# Designing a minibinder against the chaperone modulator CbpM

The target is the chaperone modulator CbpM from Alcaligenaceae.

Target sequence: MKSMTVYSAVSVDDHAPVSVHELARLCDQQLEWVITLVHEGVLNLDLQGEPDKWVFESHYVGRARQVSRLQRDFDVNLEAAALMTDLMEEIRALRAQLGR

Starting minibinder: SKIKRKIKKLKEFRKVLKVYIRWLEDMIENSEDELSEEEKITLKRILKKAKRVGKFIDRKLKKLKKALEEEEDEDDD

Predicted structure:
Amino acid sequence: MKSMTVYSAVSVDDHAPVSVHELARLCDQQLEWVITLVHEGVLNLDLQGEPDKWVFESHYVGRARQVSRLQRDFDVNLEAAALMTDLMEEIRALRAQLGR
Amino acid sequence: SKIKRKIKKLKEFRKVLKVYIRWLEDMIENSEDELSEEEKITLKRILKKAKRVGKFIDRKLKKLKKALEEEEDEDDD
């Protein structure tokens, strides 16, 4: 149970929006990875224009970092890491709802 | 032994996931009278997703275990 929560998002109280370059750095990933993340719909964002103009709010930063960590730790593709992230978020919400 | 570490982490995650799957199944079978219709739908949806994640992990573990066997054979020269 605790091992699944270790992959939780970073604290949201530090939520200055970040650029694509800063997000790549925070995720320890290449710029191309972030562009793929957006184009594949992993963040559920529809961003327009050039990537250097994109801005990411803090909860998207947390989600991206979690996806990156799961890819790295488990050596799974982006789709699988995103699915695992969704599942962990949903289980956390369910446990809070049910008091467990 | 980079592959061994990945296998260990995946097995630990899979054990926790198995506990959650059992918990979800128990809730669906044994607490049905206590749950709203919305809660039942949510539990079943999450259970389906958890089982799908489990299948992905099982396939990955199989590939990693095979890769570990090949690595040990290649180290023999």
């Amino acid at each position: 149970m605790k091992s699944m929560t270790v992959y939780s998002a970073v604290s949201v109280d530090d939520h200055a929006p970040v650029s694509v370059h800063e997000l790549a750095r925070l995720c320890d990933q290449q710029l191309e990875w972030v562009i793929t993340l957006v184009h594949e719909g992993v963040l559920n964002l529809d961003l327009q224009g050039e990537p250097d103009k994109w801005v990411f709010e803090s909860h998207y930063v947390g989600r991206a970092r979690q996806v990156s960590r799961l890819q790295r730790d488990f050596d799974v593709n982006l789709e699988a890491a995103a699915l695992m992230t969704d599942l962990m978020e949903e289980i956390r919400a369910l446990r809070a709802q049910l008091g467990r | 032994s980079k592959i061994k570490r990945k296998i260990k982490k995946l097995k630990e995650f899979r054990k926790v996931l198995k506990v959650y799957i059992r918990w979800l199944e128990d809730m669906i079978e044994n607490s049905e009278d206590e749950l709203s219709e919305e809660e039942k739908i949510t539990l079943k949806r999450i259970l389906k997703k958890a089982k799908r994640v489990g299948k992905f992990i099982d396939r990955k573990l199989k590939k990693l275990k095979k890769a570990l066997e090949e690595e040990e054979d290649e180290d023999d020269d």

Nothing here rests on a binding experiment: every structure and every effect is a prediction.

## The two binder helices and their margins

Round 1 makes Ile41→Asp in the binder's second helix, and the mutation is predicted to be neutral. Ile41 has no lasting contact with the target, which may be why a charge can replace it. The mutant complex cannot be modelled reliably, though, so that reading is tentative. The starting design remains the running best.

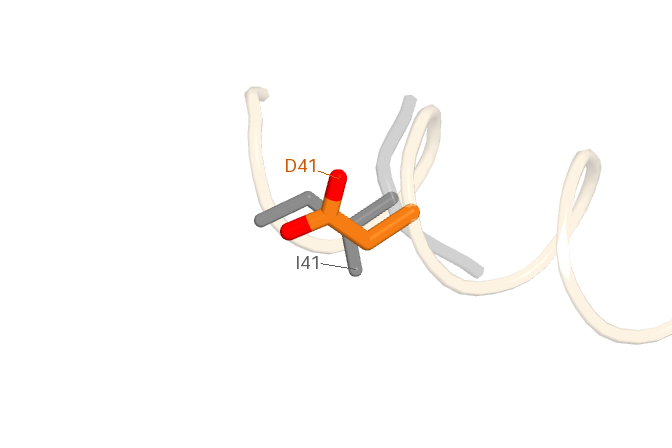
Ile41→Asp, with the old side chain in gray and the new one in orange; target residues are blue in the close-ups, but none is near enough to appear here. Here and below, any dashes link polar atoms that lie close in one sampled model; only those that persist from model to model count as bonds in the text.

Round 2 tries Tyr20→Phe + Ala50→Leu, one in each helix, and predicted affinity decreases. The binder's Tyr20 lies against target Ile91 and Arg95 and hydrogen bonds to the arginine, while its Ala50 sits on target Leu87. Phenylalanine lacks tyrosine's hydroxyl, and leucine needs much more room than alanine. A lost bond or crowding could each be responsible, but the mutant's placement is too uncertain to tell. The pair is dropped.

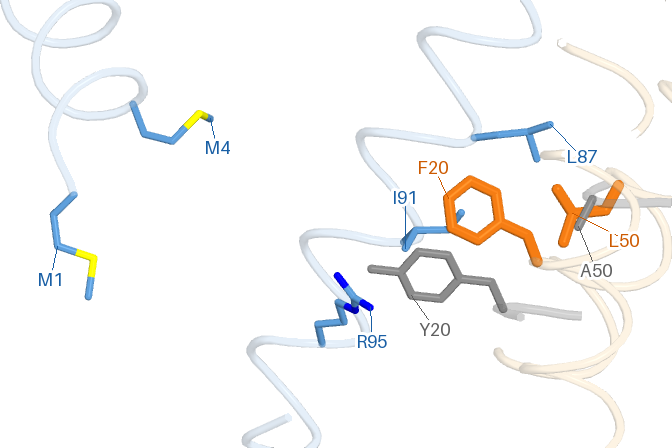
Tyr20→Phe + Ala50→Leu, with target Met1, Met4, Leu87, Ile91 and Arg95.

In round 3, Lys6→Gln + Gly54→Leu gives a better predicted binder, which becomes the running best. Lys6, in the first helix, rests on target Asp75, whereas the glutamine only grazes target Arg72, Asp73 and Asp75. Position 54, in the second helix, makes no steady contact before or after, and a hydrogen bond from binder Glu39 to target Gln97 disappears. These contacts do not explain the gain. Replacing a flexible glycine may steady the helix, but neither mutation is tested alone.

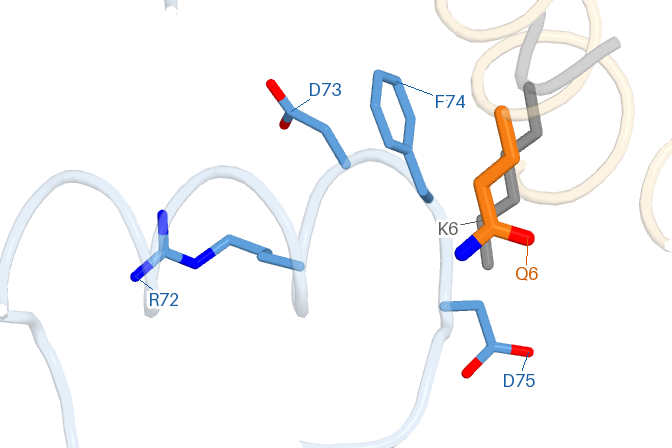
Lys6→Gln beside target Arg72, Asp73, Phe74 and Asp75.

## The first helix and target Phe74

Round 4 introduces Leu10→Arg + Phe13→Val, and predicted affinity is much lower. In the running best, both first-helix residues press on target Phe74, and Phe13 also reaches target Met84 and Met88. The mutant has no dependable binding pose. Arginine would bring a charge to this oily patch and valine would fill less of it, so either could do harm.

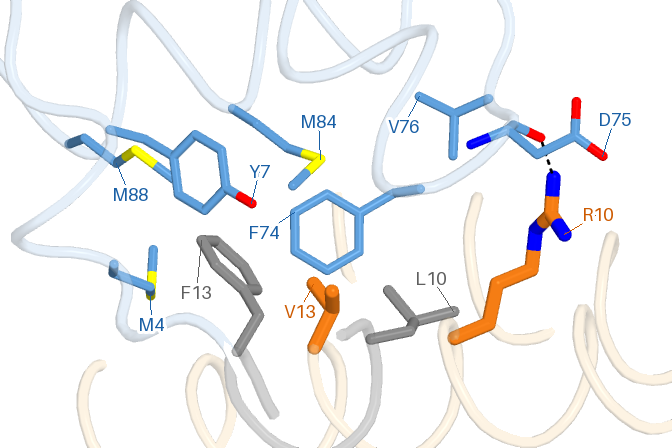
Leu10→Arg + Phe13→Val, with nearby target residues including Phe74, Met84 and Met88.

Round 5 makes Phe13→Pro alone, which is predicted to be strongly deleterious. Again the binder cannot be placed with confidence. Proline removes the ring that covers target Phe74, Met84 and Met88, and it lacks the backbone NH needed for a helical hydrogen bond. The damage probably involves both the packing and the helix.

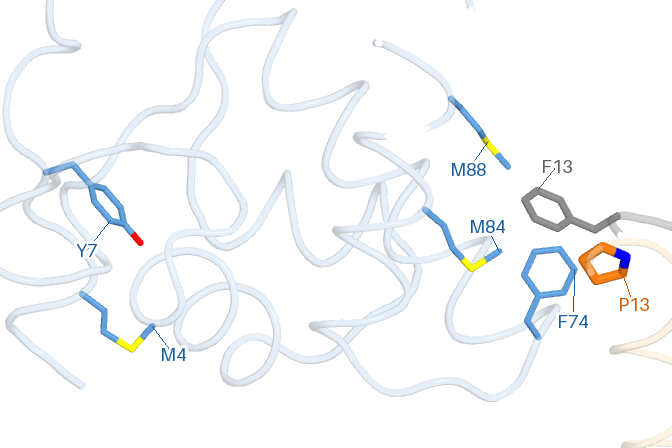
Phe13→Pro, with target Met4, Tyr7, Phe74, Met84 and Met88.

With Lys4→Gln in round 6, predicted affinity is about the same. Neither side chain engages the target from this spot early in the first helix. Farther away, binder Glu34 gains a salt bridge to target Arg100 and binder Glu39 regains its hydrogen bond to target Gln97, with no evident benefit. The running best keeps Lys4.

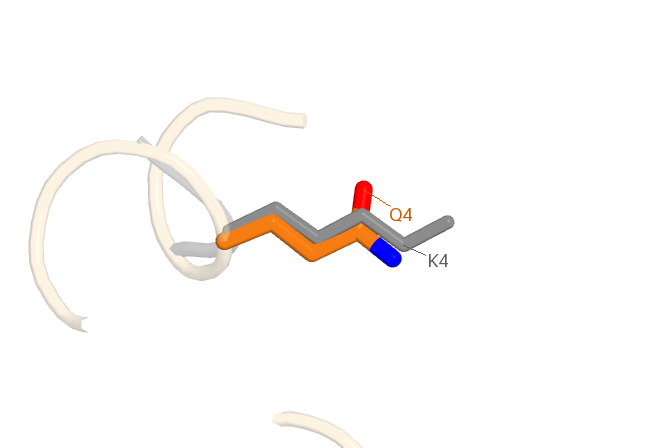
Lys4→Gln, with no target residue close enough to draw.

Round 7 tests Glu12→Leu, and the design is predicted to bind worse. Glu12, also in the first helix, only brushes target Ser3, and the mutant's pose is uncertain, so the contacts offer no explanation. One possibility is that the glutamate helps stabilize its own lysine-rich helix.

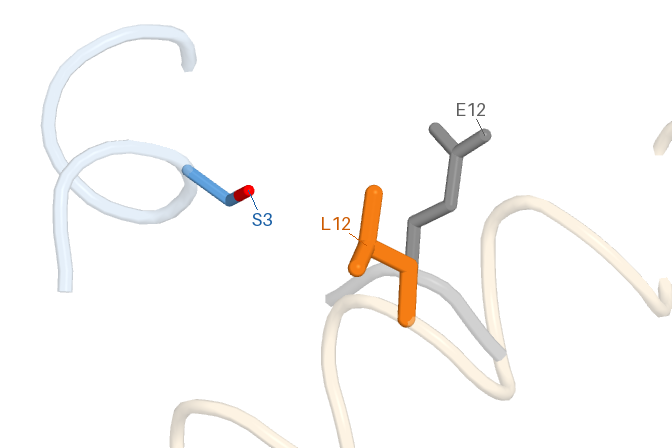
Glu12→Leu near target Ser3.

## The second helix and the target loop at Asp75 and Val76

Phe56→Lys, in round 8, makes a poorer predicted binder. The second helix's Phe56 lies on target Val76 and Ala80, small nonpolar residues that suit an aromatic ring. No reliable complex emerges with lysine, whose charged, flexible side chain is probably a poor cover for that surface.

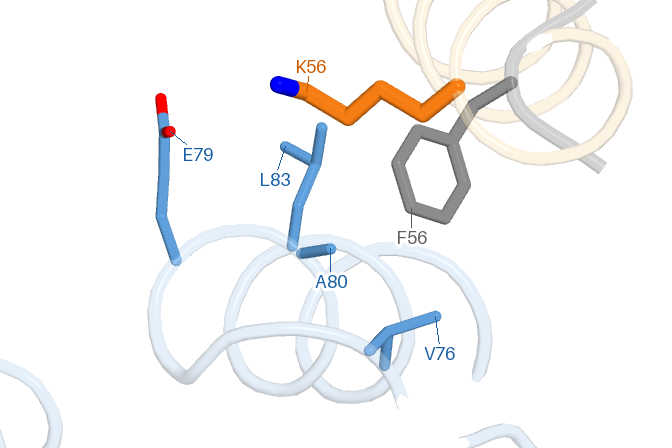
Phe56→Lys, with target Val76, Glu79, Ala80 and Leu83.

Round 9 makes Lys60→Gln, one helical turn along, and predicted affinity increases greatly. Lys60 leans on target Asp75, forming a salt bridge with its side chain and a hydrogen bond to its backbone. Glutamine gives up the salt bridge, but it hydrogen bonds to the backbone of target Phe74 and Asp75 and settles against target Val76. Binder Gln6 also gains a hydrogen bond to the backbone of target Arg72.

An amide can both donate and accept hydrogen bonds, while lysine's amine only donates, so glutamine may be the closer match for this exposed backbone. Gln60 joins Gln6 and Leu54 in the running best.

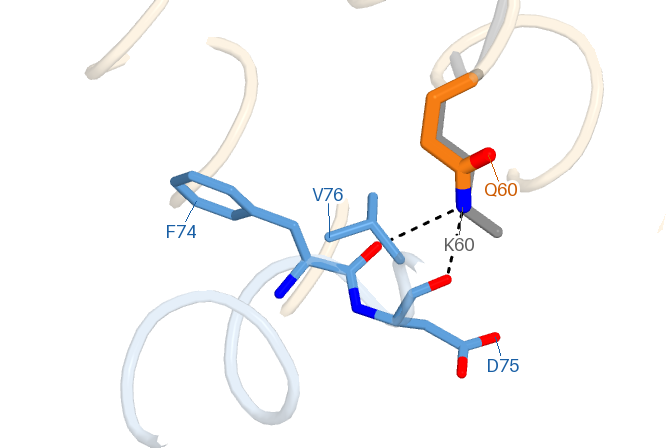
Lys60→Gln beside target Phe74, Asp75 and Val76.

## The target's N-terminus and C-terminal helix

Round 10 pairs Val16→Tyr + Met27→Gln in the first helix, and the result is predicted to be neutral. Tyr16 reaches target Lys2, where valine had no steady partner. Gln27 hydrogen bonds to target Arg100, replacing methionine's light touch on target Leu98 and Arg100. Binder Ser31 and Glu34 also engage that arginine, but binder Trp23 loses contact with it, and binder Tyr20 loses its hydrogen bond to target Arg95. Gains and losses may cancel, and neither mutation is kept.

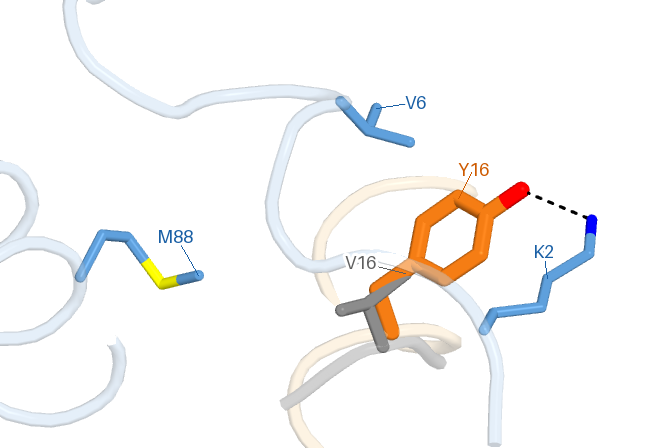
Val16→Tyr, with target Lys2, Val6 and Met88.

In round 11, Glu39→Leu leaves predicted affinity essentially unchanged. Glu39, early in the second helix, rests against target Leu98, while leucine only skims target Leu94, Gln97 and Leu98. It seems to sit too loosely to profit from its hydrophobic neighbors, and Glu39 stays.

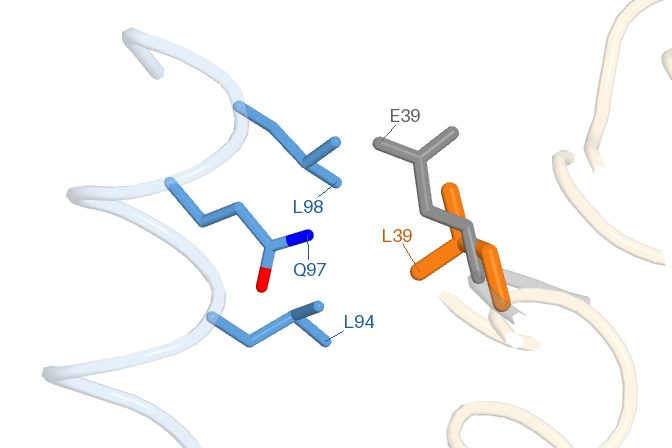
Glu39→Leu near target Leu94, Gln97 and Leu98.

Round 12 combines Leu10→Met + Arg45→Tyr, and the design is predicted to bind far worse. Methionine still contacts target Phe74, as leucine does. In the second helix, Arg45 forms a salt bridge with target Glu90, which tyrosine hardly reaches. The lost charge pair is the more visible suspect, but the more flexible methionine could also fit less well, and this round cannot separate the two.

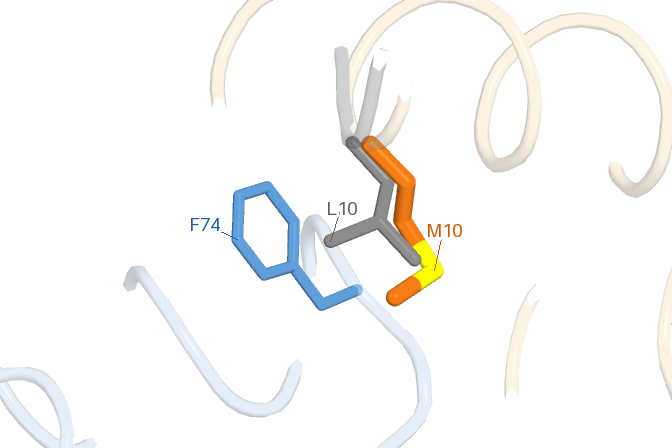
Leu10→Met beside target Phe74.

Round 13 tries Val16→Phe, with no real change in predicted affinity. The ring finds target Met1 and Met4, which valine does not hold. As with Tyr16, the new contact is at the target's N-terminus, and chain ends are often too mobile to offer much grip. The running best retains Val16.

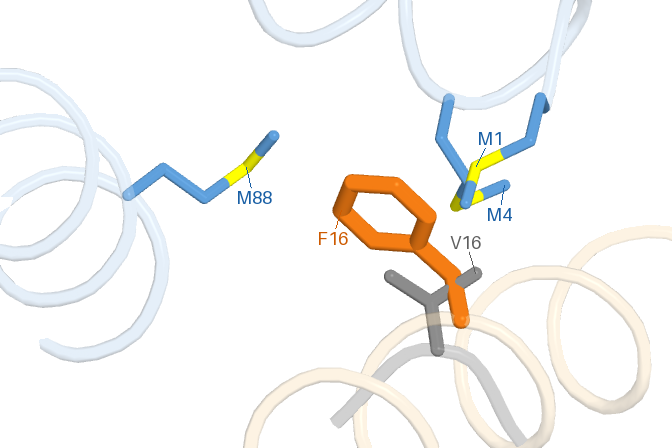
Val16→Phe, with target Met1, Met4 and Met88.

Tyr20→Asp, in round 14, is predicted to be beneficial. Aspartate keeps the contact with target Ile91 and replaces the hydrogen bond to target Arg95 with a salt bridge, although binder Lys49 loses its packing against target Glu90. A polar partner for the arginine appears to matter more here than a ring. That also fits round 2, where the design carrying Phe20 fared worse. Asp20 enters the running best.

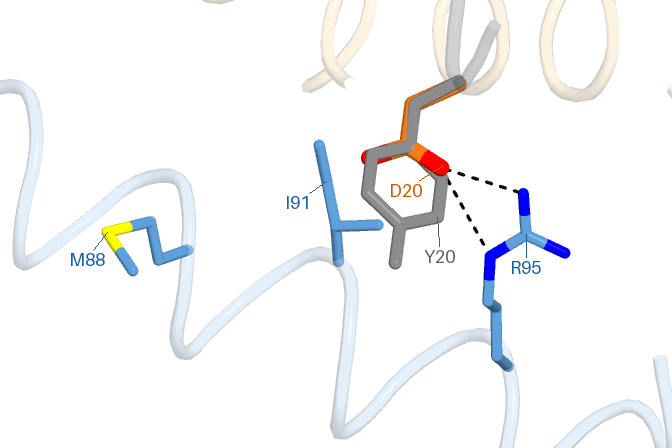
Tyr20→Asp, with target Met88, Ile91 and Arg95.

Round 15 makes Leu17→Val + Leu43→Ala, and predicted affinity is higher. In the first helix, Leu17 only grazes target Leu87 and Ile91, whereas valine sits firmly on Leu87. In the second, alanine gives up most of Leu43's contact with target Leu94. Elsewhere, binder Leu24 and Ile46 close onto target Ile91 and binder Lys49 again lies against target Glu90, while binder Trp23 leaves target Arg100.

Smaller side chains may let both helices seat more snugly, though the credit belongs to the pair. Both mutations are carried forward.

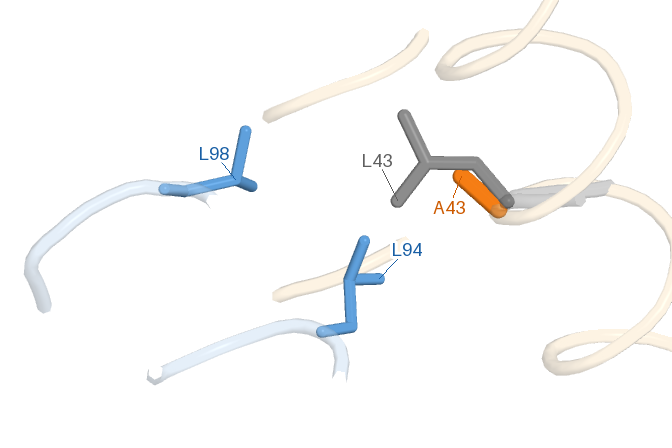
Leu43→Ala near target Leu94 and Leu98.

## Around target Asp73, Phe74 and Asp75

Round 16 tests Phe13→Asn, and predicted affinity decreases. Asparagine still touches target Phe74 but no longer reaches target Met84 or Met88. Together with the valine and proline designs, this suggests that position 13 needs a large nonpolar side chain to span the patch.

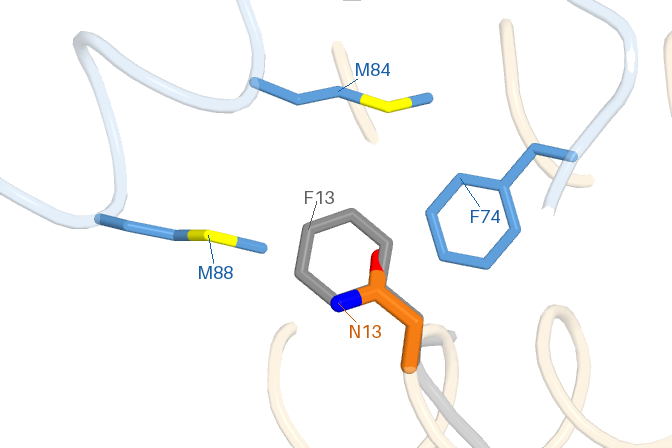
Phe13→Asn, with target Phe74, Met84 and Met88.

In round 17, Lys9→Ala + Ala67→Lys is predicted to be neutral. The first helix loses Lys9's packing and salt bridge with target Asp73, and the alanine contacts target Phe74 instead. In the second helix, Lys67 forms a salt bridge with target Asp75 from a previously unengaged position. One charge pair may offset the other, and the running best is unchanged.

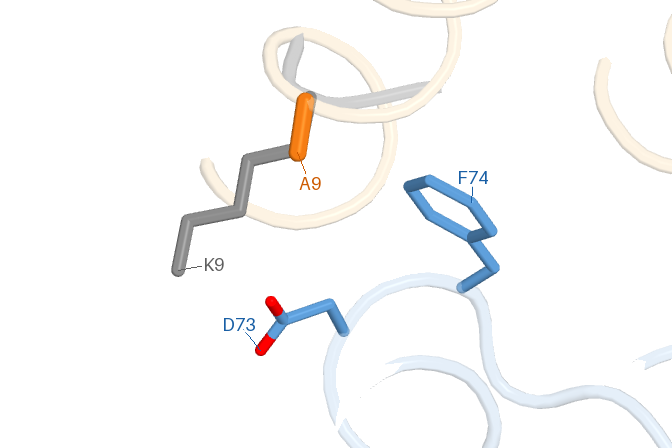
Lys9→Ala beside target Asp73 and Phe74.

## The whole interface

The best design overall comes from round 15 and carries Lys6→Gln + Leu17→Val + Tyr20→Asp + Leu43→Ala + Gly54→Leu + Lys60→Gln. It is predicted to bind far better than the starting design, and its interface is modelled with confidence.

Final sequence: SKIKRQIKKLKEFRKVVKVDIRWLEDMIENSEDELSEEEKITAKRILKKAKRVLKFIDRQLKKLKKALEEEEDEDDD

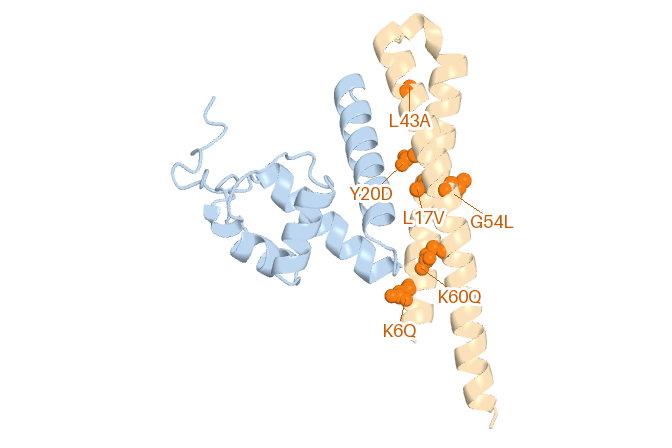
The final complex, with the target in pale blue, the binder in pale orange and the side chains that differ from the start as orange spheres.

The predictions favor a binder that covers CbpM's hydrophobic stripe from Phe74 to Leu98. At one end, that means a large nonpolar residue at binder position 13, with Leu10 beside it on target Phe74. In the middle, binder Val17, Leu24, Ile46, Ala50 and Val53 supply aliphatic packing around target Leu87 and Ile91, and the smaller Val17 and Ala43 are together preferred to leucines. At the other end, binder Trp23 covers target Leu94 and Leu98.

Around this core, the predictions favor well-matched polar groups: glutamine at binder position 60 for the backbone of target Phe74 and Asp75, and aspartate at position 20 for target Arg95. Positive charge facing target Glu90, supplied by binder Arg45 and Lys49, is probably worth keeping too.

They disfavor a small, polar or helix-breaking residue at binder position 13, lysine in place of Phe56, and leucine in place of Glu12. Replacing Leu10 or enlarging Ala50 also looks risky, although those changes appear only in pairs. Extra contacts with the target's chain ends bring no clear predicted benefit.